Scientist: The target is a DUF2283 domain-containing protein from an uncultured Methanobrevibacter species, possibly just one domain of it, and the binder is a 74-residue minibinder.

Target: MNQNKHFNLEFSYDTDVDSIFINIVDEYVYKESIELEEGIILDFDTNGIPVALEILDISSLFGIDKISFENIQDIQMKIKINSCINLELIMVLLVKDRKVKQELDKFIKNDINLPEMVCCSSI

Starting design: NEMTLEVIREFAKKSFAYFYYAVLEYAKENGGAEGAKKVLSLLEEELKEVDDLKEKNNVLKLIFRAEKLIKKLQ

Predicted structure:
Amino acid sequence: MNQNKHFNLEFSYDTDVDSIFINIVDEYVYKESIELEEGIILDFDTNGIPVALEILDISSLFGIDKISFENIQDIQMKIKINSCINLELIMVLLVKDRKVKQELDKFIKNDINLPEMVCCSSI
Amino acid sequence: NEMTLEVIREFAKKSFAYFYYAVLEYAKENGGAEGAKKVLSLLEEELKEVDDLKEKNNVLKLIFRAEKLIKKLQ
């Protein structure tokens, strides 16, 4: 069963820990998480919908200064679930009045048998 | 700085990132898996008292992480 879903996102960046938490604005009932790789955690609700993404040490991951994450202009998150769980994340930061795009692409096998879905979400 | 169960509980209220590092540090100092089981027990008690959906989701996520850590440390 293949579904296309769209959600609005909100986020919080913690400068002290250098982590970002990105979640859908809608209410959800948490069920489980997967770790796409160390420090990149994707949360799912009871229906298998990807509801939140947490990235630890994000400034180190992208190789840019932490101050850059204090001015996030856009976040687009696409999650495709089939035999793999694929994350495509685009972040647009404002650095000295210039928009700078950062991209993250990760995938892992769908070993938890989530239903097939394409979820495109943005702030 | 000694990591205590009370401190871990306060970190869990602030962010998931703080909680992860706090539980890992606590487990190192308190018997590995046995330390993490103590954290899990506190979270299970907290879940009984939480009535807000957002807070319940946070506690459930912390429980899930603690259970995975315990299994890894065993």
């Amino acid at each position: 069963m293949n579904q296309n879903k769209h959600f609005n996102l909100e986020f919080s960046y913690d400068t002290d820990v250098d982590s970002i938490f990105i979640n859908i604005v809608d209410e959800y009932v948490y069920k489980e998480s997967i770790e796409l790789e160390e420090g990149i955690i994707l949360d799912f609700d009871t229906n298998g919908i990807p509801v939140a993404l947490e990235i630890l040490d994000i400034s180190s991951l992208f190789g840019i200064d932490k101050i850059s994450f204090e001015n996030i202009q856009d976040i687009q998150m696409k999650i495709k679930i089939n035999s793999c769980i694929n994350l495509e994340l685009i972040m647009v930061l404002l650095v000295k009045d210039r928009k700078v795009k950062q991209e993250l692409d990760k995938f892992i096998k769908n070993d938890i048998n989530l239903p097939e879905m394409v979820c495109c979400s943005s702030i | 700085n000694e990591m205590t169960l009370e401190v871990i509980r306060e970190f869990a209220k602030k962010s998931f990132a703080y909680f992860y590092y706090a539980v890992l540090e606590y487990a190192k100092e308190n018997g590995g898996a046995e330390g993490a089981k103590k954290v899990l027990s506190l979270l299970e008690e907290e879940l009984k008292e939480v009535d807000d959906l957002k807070e319940k989701n946070n506690v459930l996520k912390l429980i899930f992480r603690a259970e995975k850590l315990i299994k890894k440390l065993q």

How does the binder sit?

Colleague: It uses two helices. On helix 2, Phe16 rests against the target's Phe21 and Glu54, Ala17 and Tyr18 touch its Val17, and Tyr21 hydrogen-bonds to its Asp57. On helix 4, Asn57, Leu60, Lys61 and Phe64 gather around the target's Tyr30, while Lys54, Lys61 and Arg65 pair with acidic target side chains. These structures and all the binding changes are computed by a model, not measured.

Scientist: Take the binder's Ala17, against target Val17. Does A17K improve binding, or is it a liability?

Colleague: Neither; it's predicted to be neutral, so the starting design remains our baseline. The lysine reaches target Leu56 and forms a salt bridge with Asp57, which may simply offset the lost Val17 contact.

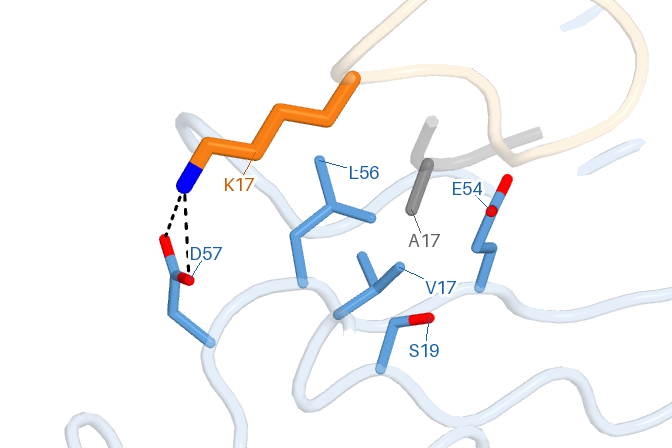
A17K near target Val17, Glu54, Leu56 and Asp57, with the old side chain gray, the new one orange and target residues blue. Throughout, dashed lines are the polar contacts of just the one model drawn; some don't hold up in repeat predictions, and the text doesn't count them.

Scientist: Binder Glu25, on helix 2, makes no lasting contact with the target. Could E25D weaken the interaction?

Colleague: Unlikely; it's predicted to strengthen it greatly, and this candidate becomes the baseline. The aspartate doesn't engage the target either. Elsewhere, binder Ser15 now packs against and hydrogen-bonds to target Asp14, while Ala17 leaves target Val17. The shorter side chain may alter how the helix settles, but no direct contact explains the gain.

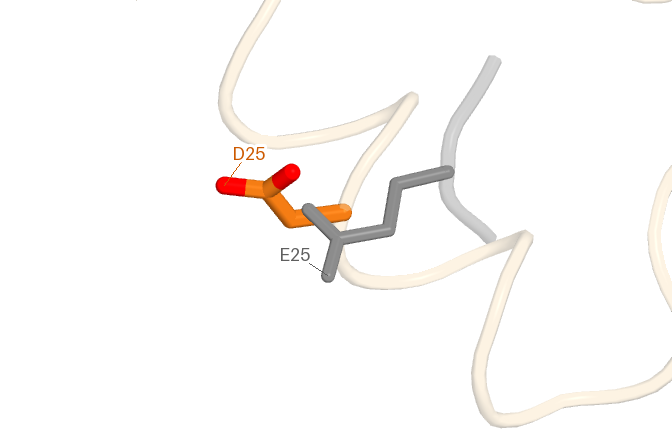
E25D, with no target residue near enough to show.

Scientist: Leu60, on the binder's helix 4, lies against target Tyr30. With L60I, does the binder hold on any differently?

Colleague: Yes, in the prediction it loses much of its hold. Isoleucine still touches Tyr30, but binder Leu53 leaves target Glu27, and Lys61 loses its salt bridge to target Glu54, which Arg65 picks up. Branching next to the backbone suits a helix less well and may disturb the fit.

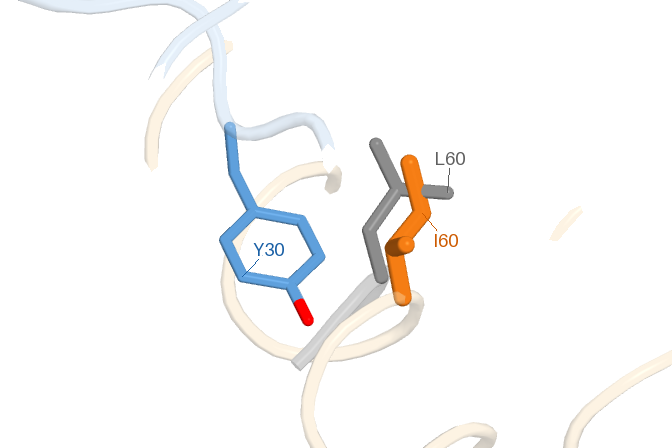
L60I beside target Tyr30.

Scientist: Lys13, on the binder's helix 1, has no regular partner on the target. Gain, loss or no change from K13G?

Colleague: No change is predicted, and the baseline stands. Glycine makes no contact either, though binder Arg65 now touches target Ile41. The lysine side chain seems dispensable.

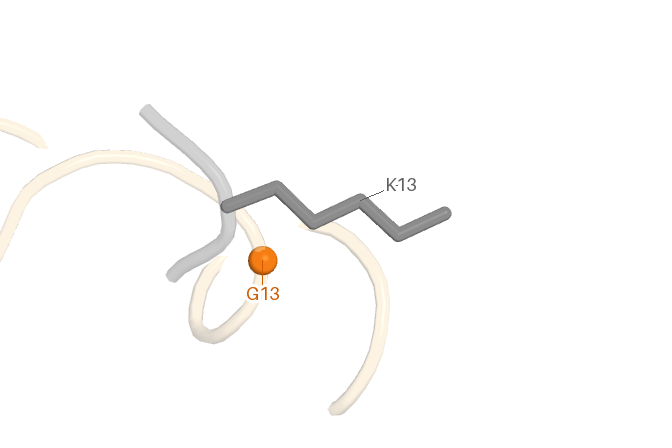
K13G, with no target residue within drawing range.

Scientist: Binder Lys61 packs against target Asp43 and forms salt bridges with it and Glu54. In short, what is the expected effect of K61H?

Colleague: It's expected to have essentially no effect, so we keep lysine. Histidine hydrogen-bonds to the same two acids, which suggests that a polar partner can serve them without a full positive charge.

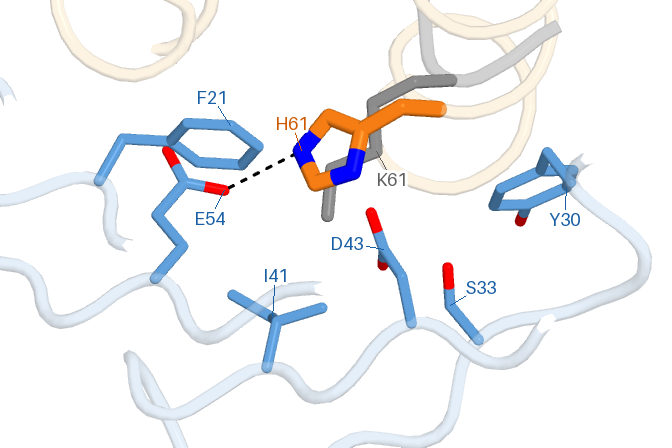
K61H among target Phe21, Tyr30, Asp43 and Glu54.

Scientist: Staying with that lysine and its two acidic partners, does K61F help or hurt?

Colleague: It's predicted to hurt. The ring packs against target Phe21, Tyr28, Tyr30 and Asp43, and binder Arg65 pairs with target Glu54. But unlike lysine or histidine, phenylalanine can't hydrogen-bond to a carboxylate, and the extra packing probably doesn't repay that loss.

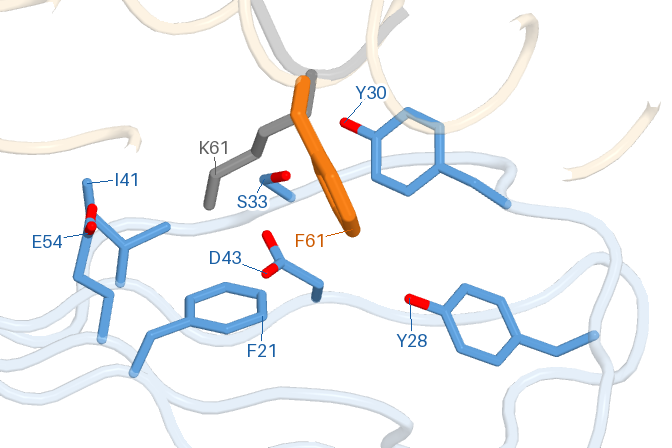
K61F among target Phe21, Tyr28, Tyr30, Asp43 and Glu54.

Scientist: In the baseline, Tyr21 on the binder's helix 2 leans on target Val17. Could Y21M weaken the interaction?

Colleague: Yes, the model has it weakening sharply. Methionine finds no stable contact with the target. A broad, rigid ring probably covers this spot in a way that a slender, flexible chain can't.

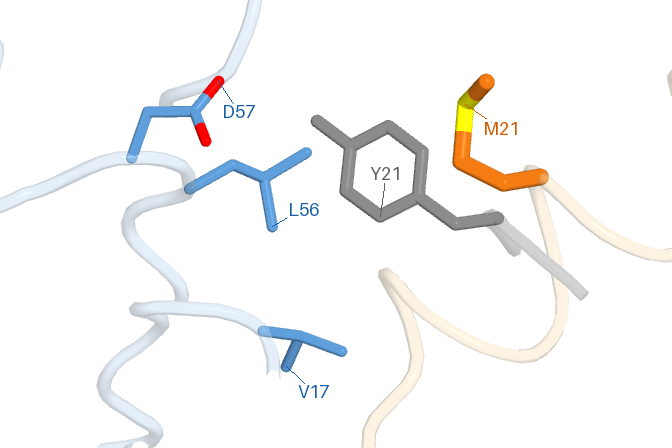
Y21M near target Val17, Leu56 and Asp57.

Scientist: Back to binder Leu60, against target Tyr30. Does L60F change the binder's grip?

Colleague: Yes, the predicted grip is far weaker. Phenylalanine still meets Tyr30, and binder Arg65 gains a contact with target Ile41, so the contacts don't explain the drop. Taken with isoleucine, it suggests that leucine's shape matters beyond being hydrophobic.

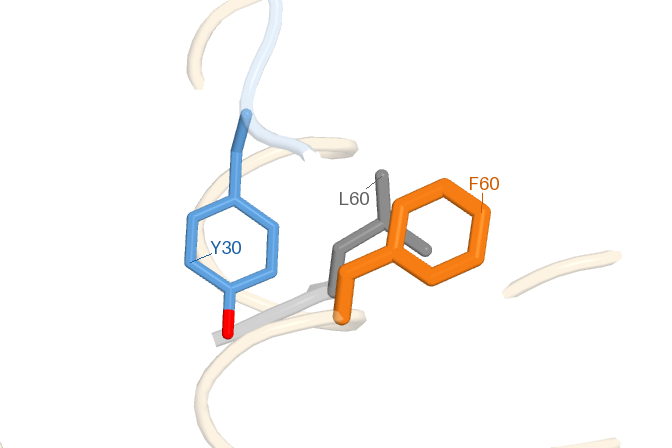
L60F beside target Tyr30.

Scientist: Lys14, on the binder's helix 1, only grazes target Asp14 and Asp16. Gain, loss or no change from K14G?

Colleague: A predicted loss. Glycine touches nothing on the target, and its neighbors rearrange: Ser15 stops packing on target Asp14, and Phe16 trades target Phe21 for Glu54. Even a loose positive charge may help near those acids, or glycine may make the helix end too flexible.

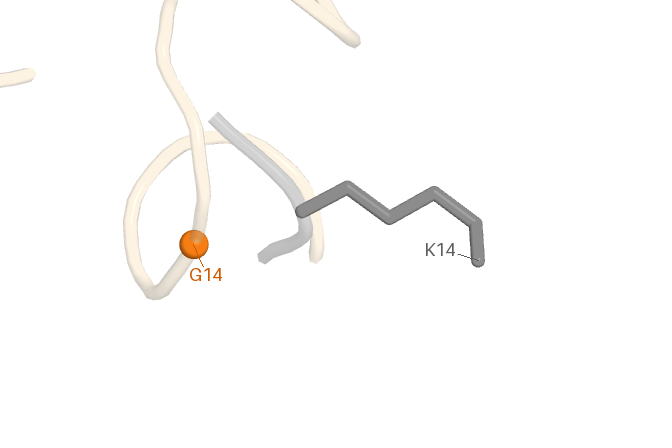
K14G, with the old binder overlaid on the new pose and no target residue near enough to draw.

Scientist: Asn57, on the binder's helix 4, packs against target Tyr28 and Tyr30 and hydrogen-bonds to their backbone. What should we expect from N57F?

Colleague: It's expected to diminish binding greatly. The pose shifts, with the ring lying against target Tyr30, Lys31 and Thr46, and binder Ser15 and Ala17 lose their hydrogen bonds to the target. The asparagine's amide probably anchors the binder to this loop, which phenylalanine cannot do.

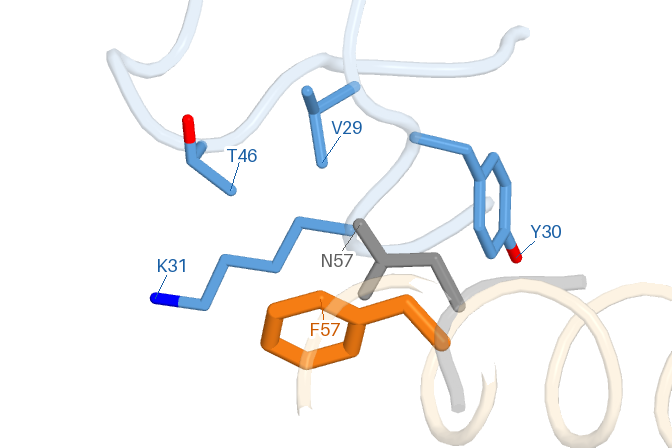
N57F near target Val29, Tyr30, Lys31 and Thr46, with the old binder overlaid on the new pose.

Scientist: In the current baseline, binder Ala17 hydrogen-bonds through its backbone to target Glu54. Is A17Y an improvement or a liability?

Colleague: A major liability, by prediction. Tyrosine packs on target Leu56, but the backbone bond goes, as do binder Ser15's contacts with target Asp14 and Phe16's with target Phe21. The ring may prevent the close approach that this baseline makes. Lysine was tolerated, but in the starting design, which lacked that backbone bond.

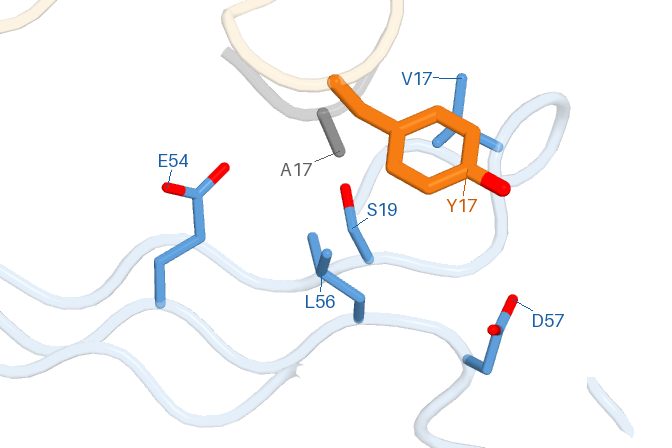
A17Y near target Val17, Glu54, Leu56 and Asp57.

Scientist: Glu55, on the binder's helix 4, has no persistent target contact. Could E55D weaken the interaction?

Colleague: Unlikely; the prediction is stronger binding, so it joins E25D in the baseline. The aspartate also stays clear of the target. Binder Tyr20 now packs on target Leu56, and Lys61 packs against and hydrogen-bonds to target Tyr28, giving up its Glu54 salt bridge. Binder Tyr18 stops packing on target Val17. The benefit looks indirect, and its cause is unclear.

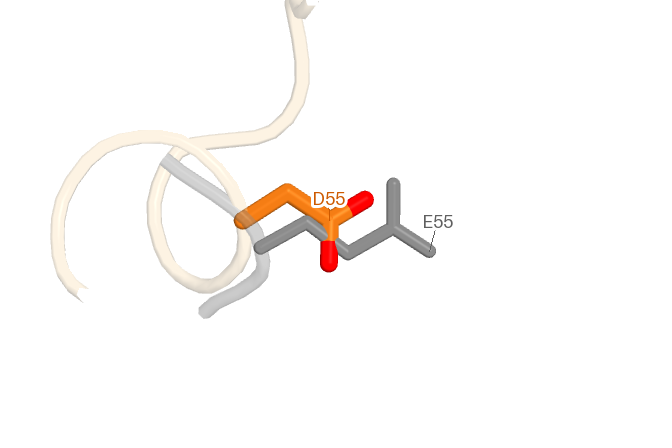
E55D, with no target residue close enough to appear.

Scientist: Phe64, on the binder's helix 4, now covers target Ser33, Ile34 and Ile41. With F64M, does the binder hold on differently?

Colleague: Yes, it's modelled as holding far less well. Methionine lies against target Tyr30 and Glu32 instead, while binder Arg65 loses target Ile41 and Lys61 loses target Tyr28. The flat ring probably covers the hydrophobic patch on those strands better.

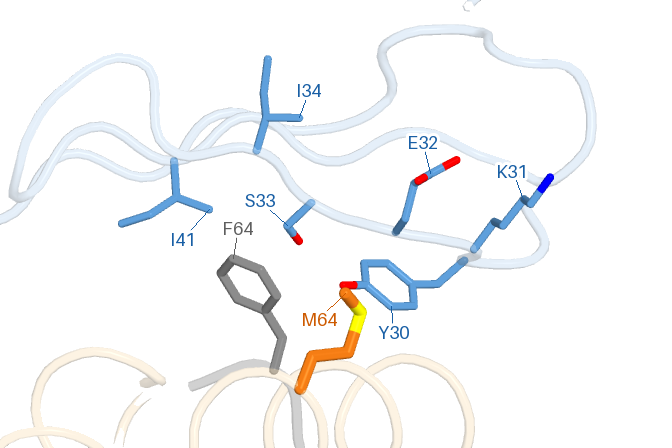
F64M near target Tyr30, Glu32, Ser33, Ile34 and Ile41.

Scientist: Binder Phe16 rests against target Phe21. Gain, loss or no change from F16N?

Colleague: A loss, according to the model. Asparagine merely brushes target Glu54, and binder Tyr20 comes off target Leu56. A small polar side chain likely can't replace the packing between two aromatic rings.

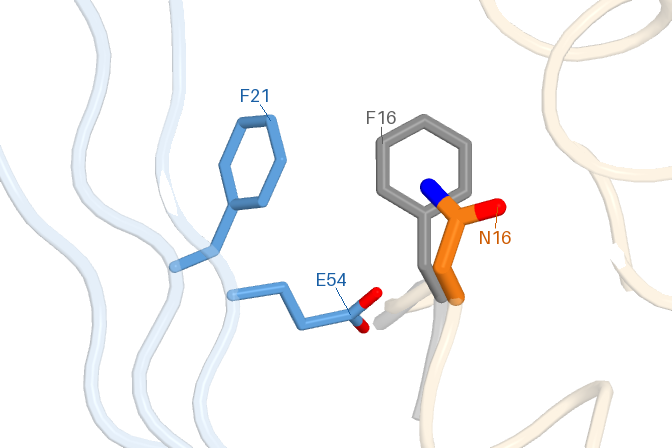
F16N near target Phe21 and Glu54.

Scientist: Binder Leu60 still sits on target Tyr30. Briefly, what is the expected effect of L60V?

Colleague: Much weaker binding is expected. Valine keeps the Tyr30 contact, but binder Lys61 loses target Tyr28 and Phe64 loses target Ile41. Smaller, equal-sized and larger replacements all fare poorly, so leucine's particular shape probably helps seat helix 4.

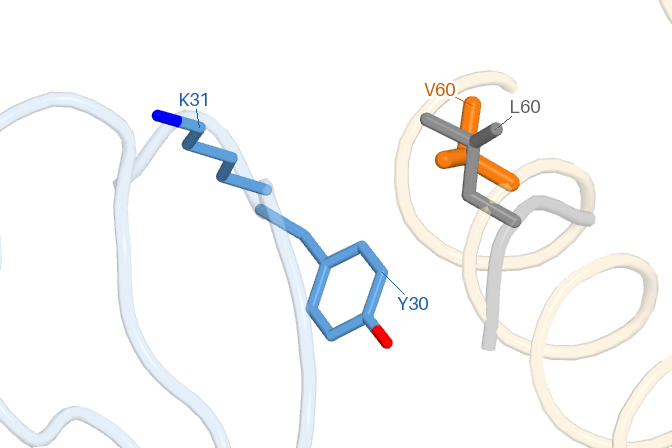
L60V beside target Tyr30 and Lys31.

Scientist: Binder Ala17 retains its backbone bond to target Glu54. Does A17E improve binding, or is it a liability?

Colleague: It's predicted to be a severe liability. Like tyrosine, glutamate reaches target Leu56 and loses the backbone bond. It also brings negative charge near target Glu54 and Asp57, where lysine could form a salt bridge, so repulsion may add to crowding.

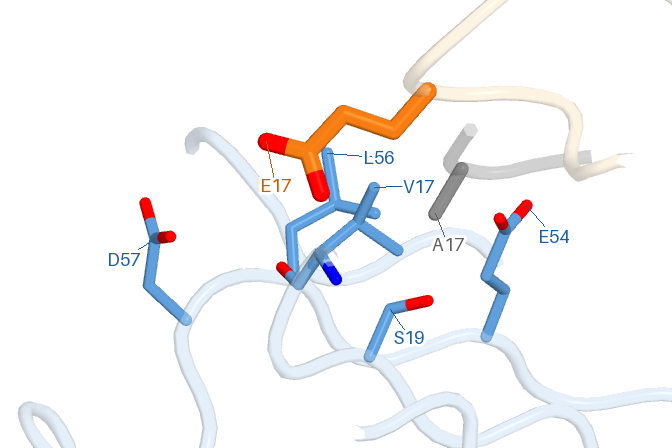
A17E near target Val17, Glu54, Leu56 and Asp57.

Scientist: Binder Tyr18 now only skims target Asp14 and Val17. Could Y18R weaken the interaction?

Colleague: Yes, the prediction is that it does. Arginine packs on target Asp14, Asp16 and Val17 and forms salt bridges with both aspartates, so the contacts don't account for the loss. Salt bridges can bring little net benefit, since the charges must shed water to form them.

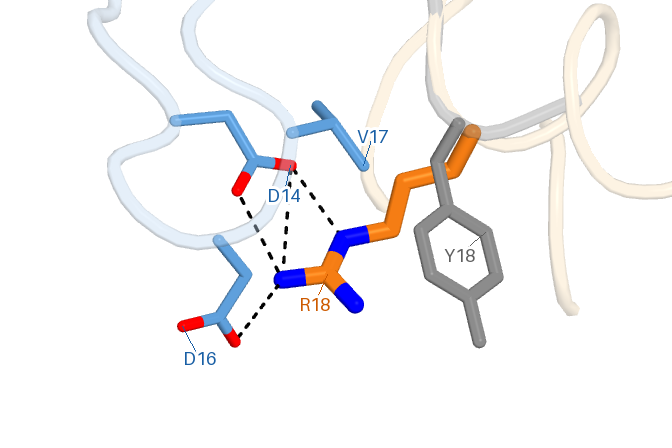
Y18R near target Asp14, Asp16 and Val17.

Scientist: Binder Asn57 still packs on target Tyr28 and Tyr30 and bonds to their backbone. With E55D now present, does N57F change the binder's hold?

Colleague: Yes, the computed hold again falls steeply. The ring meets target Tyr30, Lys31 and Thr46 without those backbone bonds, and binder Ser15 loses target Asp14. New bonds from binder Arg65 to target Ser33 and Asp43 apparently can't compensate. The same result on two baselines supports the asparagine's role as an anchor.

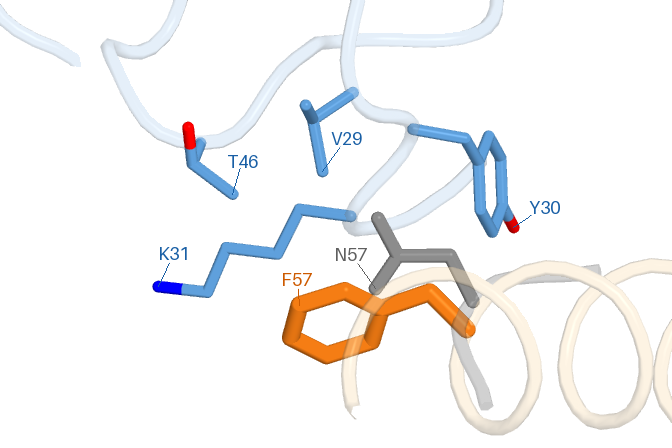
N57F near target Val29, Tyr30, Lys31 and Thr46, with the old binder superposed on the new pose.

Scientist: Which design comes out best overall?

Colleague: The one carrying E25D/E55D. It's predicted to bind far better than the start, with a confidently modelled interface, although neither substituted residue contacts the target.

Final design: NEMTLEVIREFAKKSFAYFYYAVLDYAKENGGAEGAKKVLSLLEEELKEVDDLKDKNNVLKLIFRAEKLIKKLQ

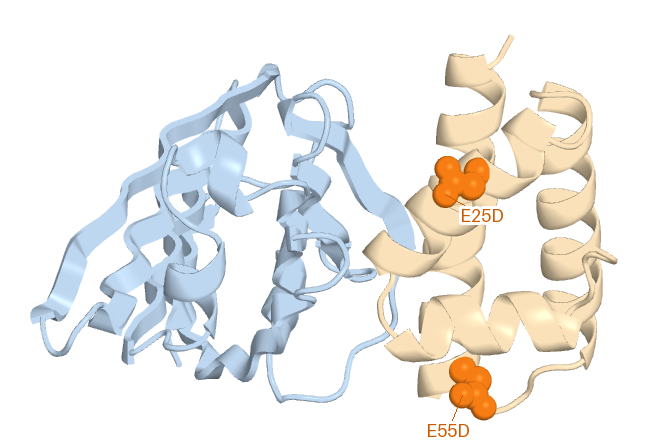
The whole final complex, with the target pale blue, the binder pale orange and the side chains that differ from the start as orange spheres.

Scientist: So what does this target want from a binder?

Colleague: The predictions favor well-fitted hydrophobic side chains combined with specific polar bonds. On the binder's helix 4, that means Asn57 for the backbone of target Tyr28 and Tyr30, Leu60 against Tyr30, and aromatic Phe64 over target Ile34 and Ile41. Binder position 61 needs a polar partner for target Asp43, either lysine or histidine.

On helix 2, they favor aromatic Phe16 against target Phe21, Tyr21 by target Val17, Leu56 and Asp57, and a small Ala17 whose backbone can reach target Glu54. Binder Lys14 is worth keeping near target Asp14 and Asp16, as is aspartate at binder positions 25 and 55. The binder's Arg65, Lys68 and Lys72 also pair with target Glu54, Glu35 and Glu38, though no candidate tests them.

The predictions argue against trading the interface rings for methionine or asparagine, replacing Leu60 with another hydrophobic shape, putting phenylalanine at 57 or 61, or putting tyrosine or glutamate at 17. And as Y18R shows, extra salt bridges to this acidic surface don't guarantee better predicted binding.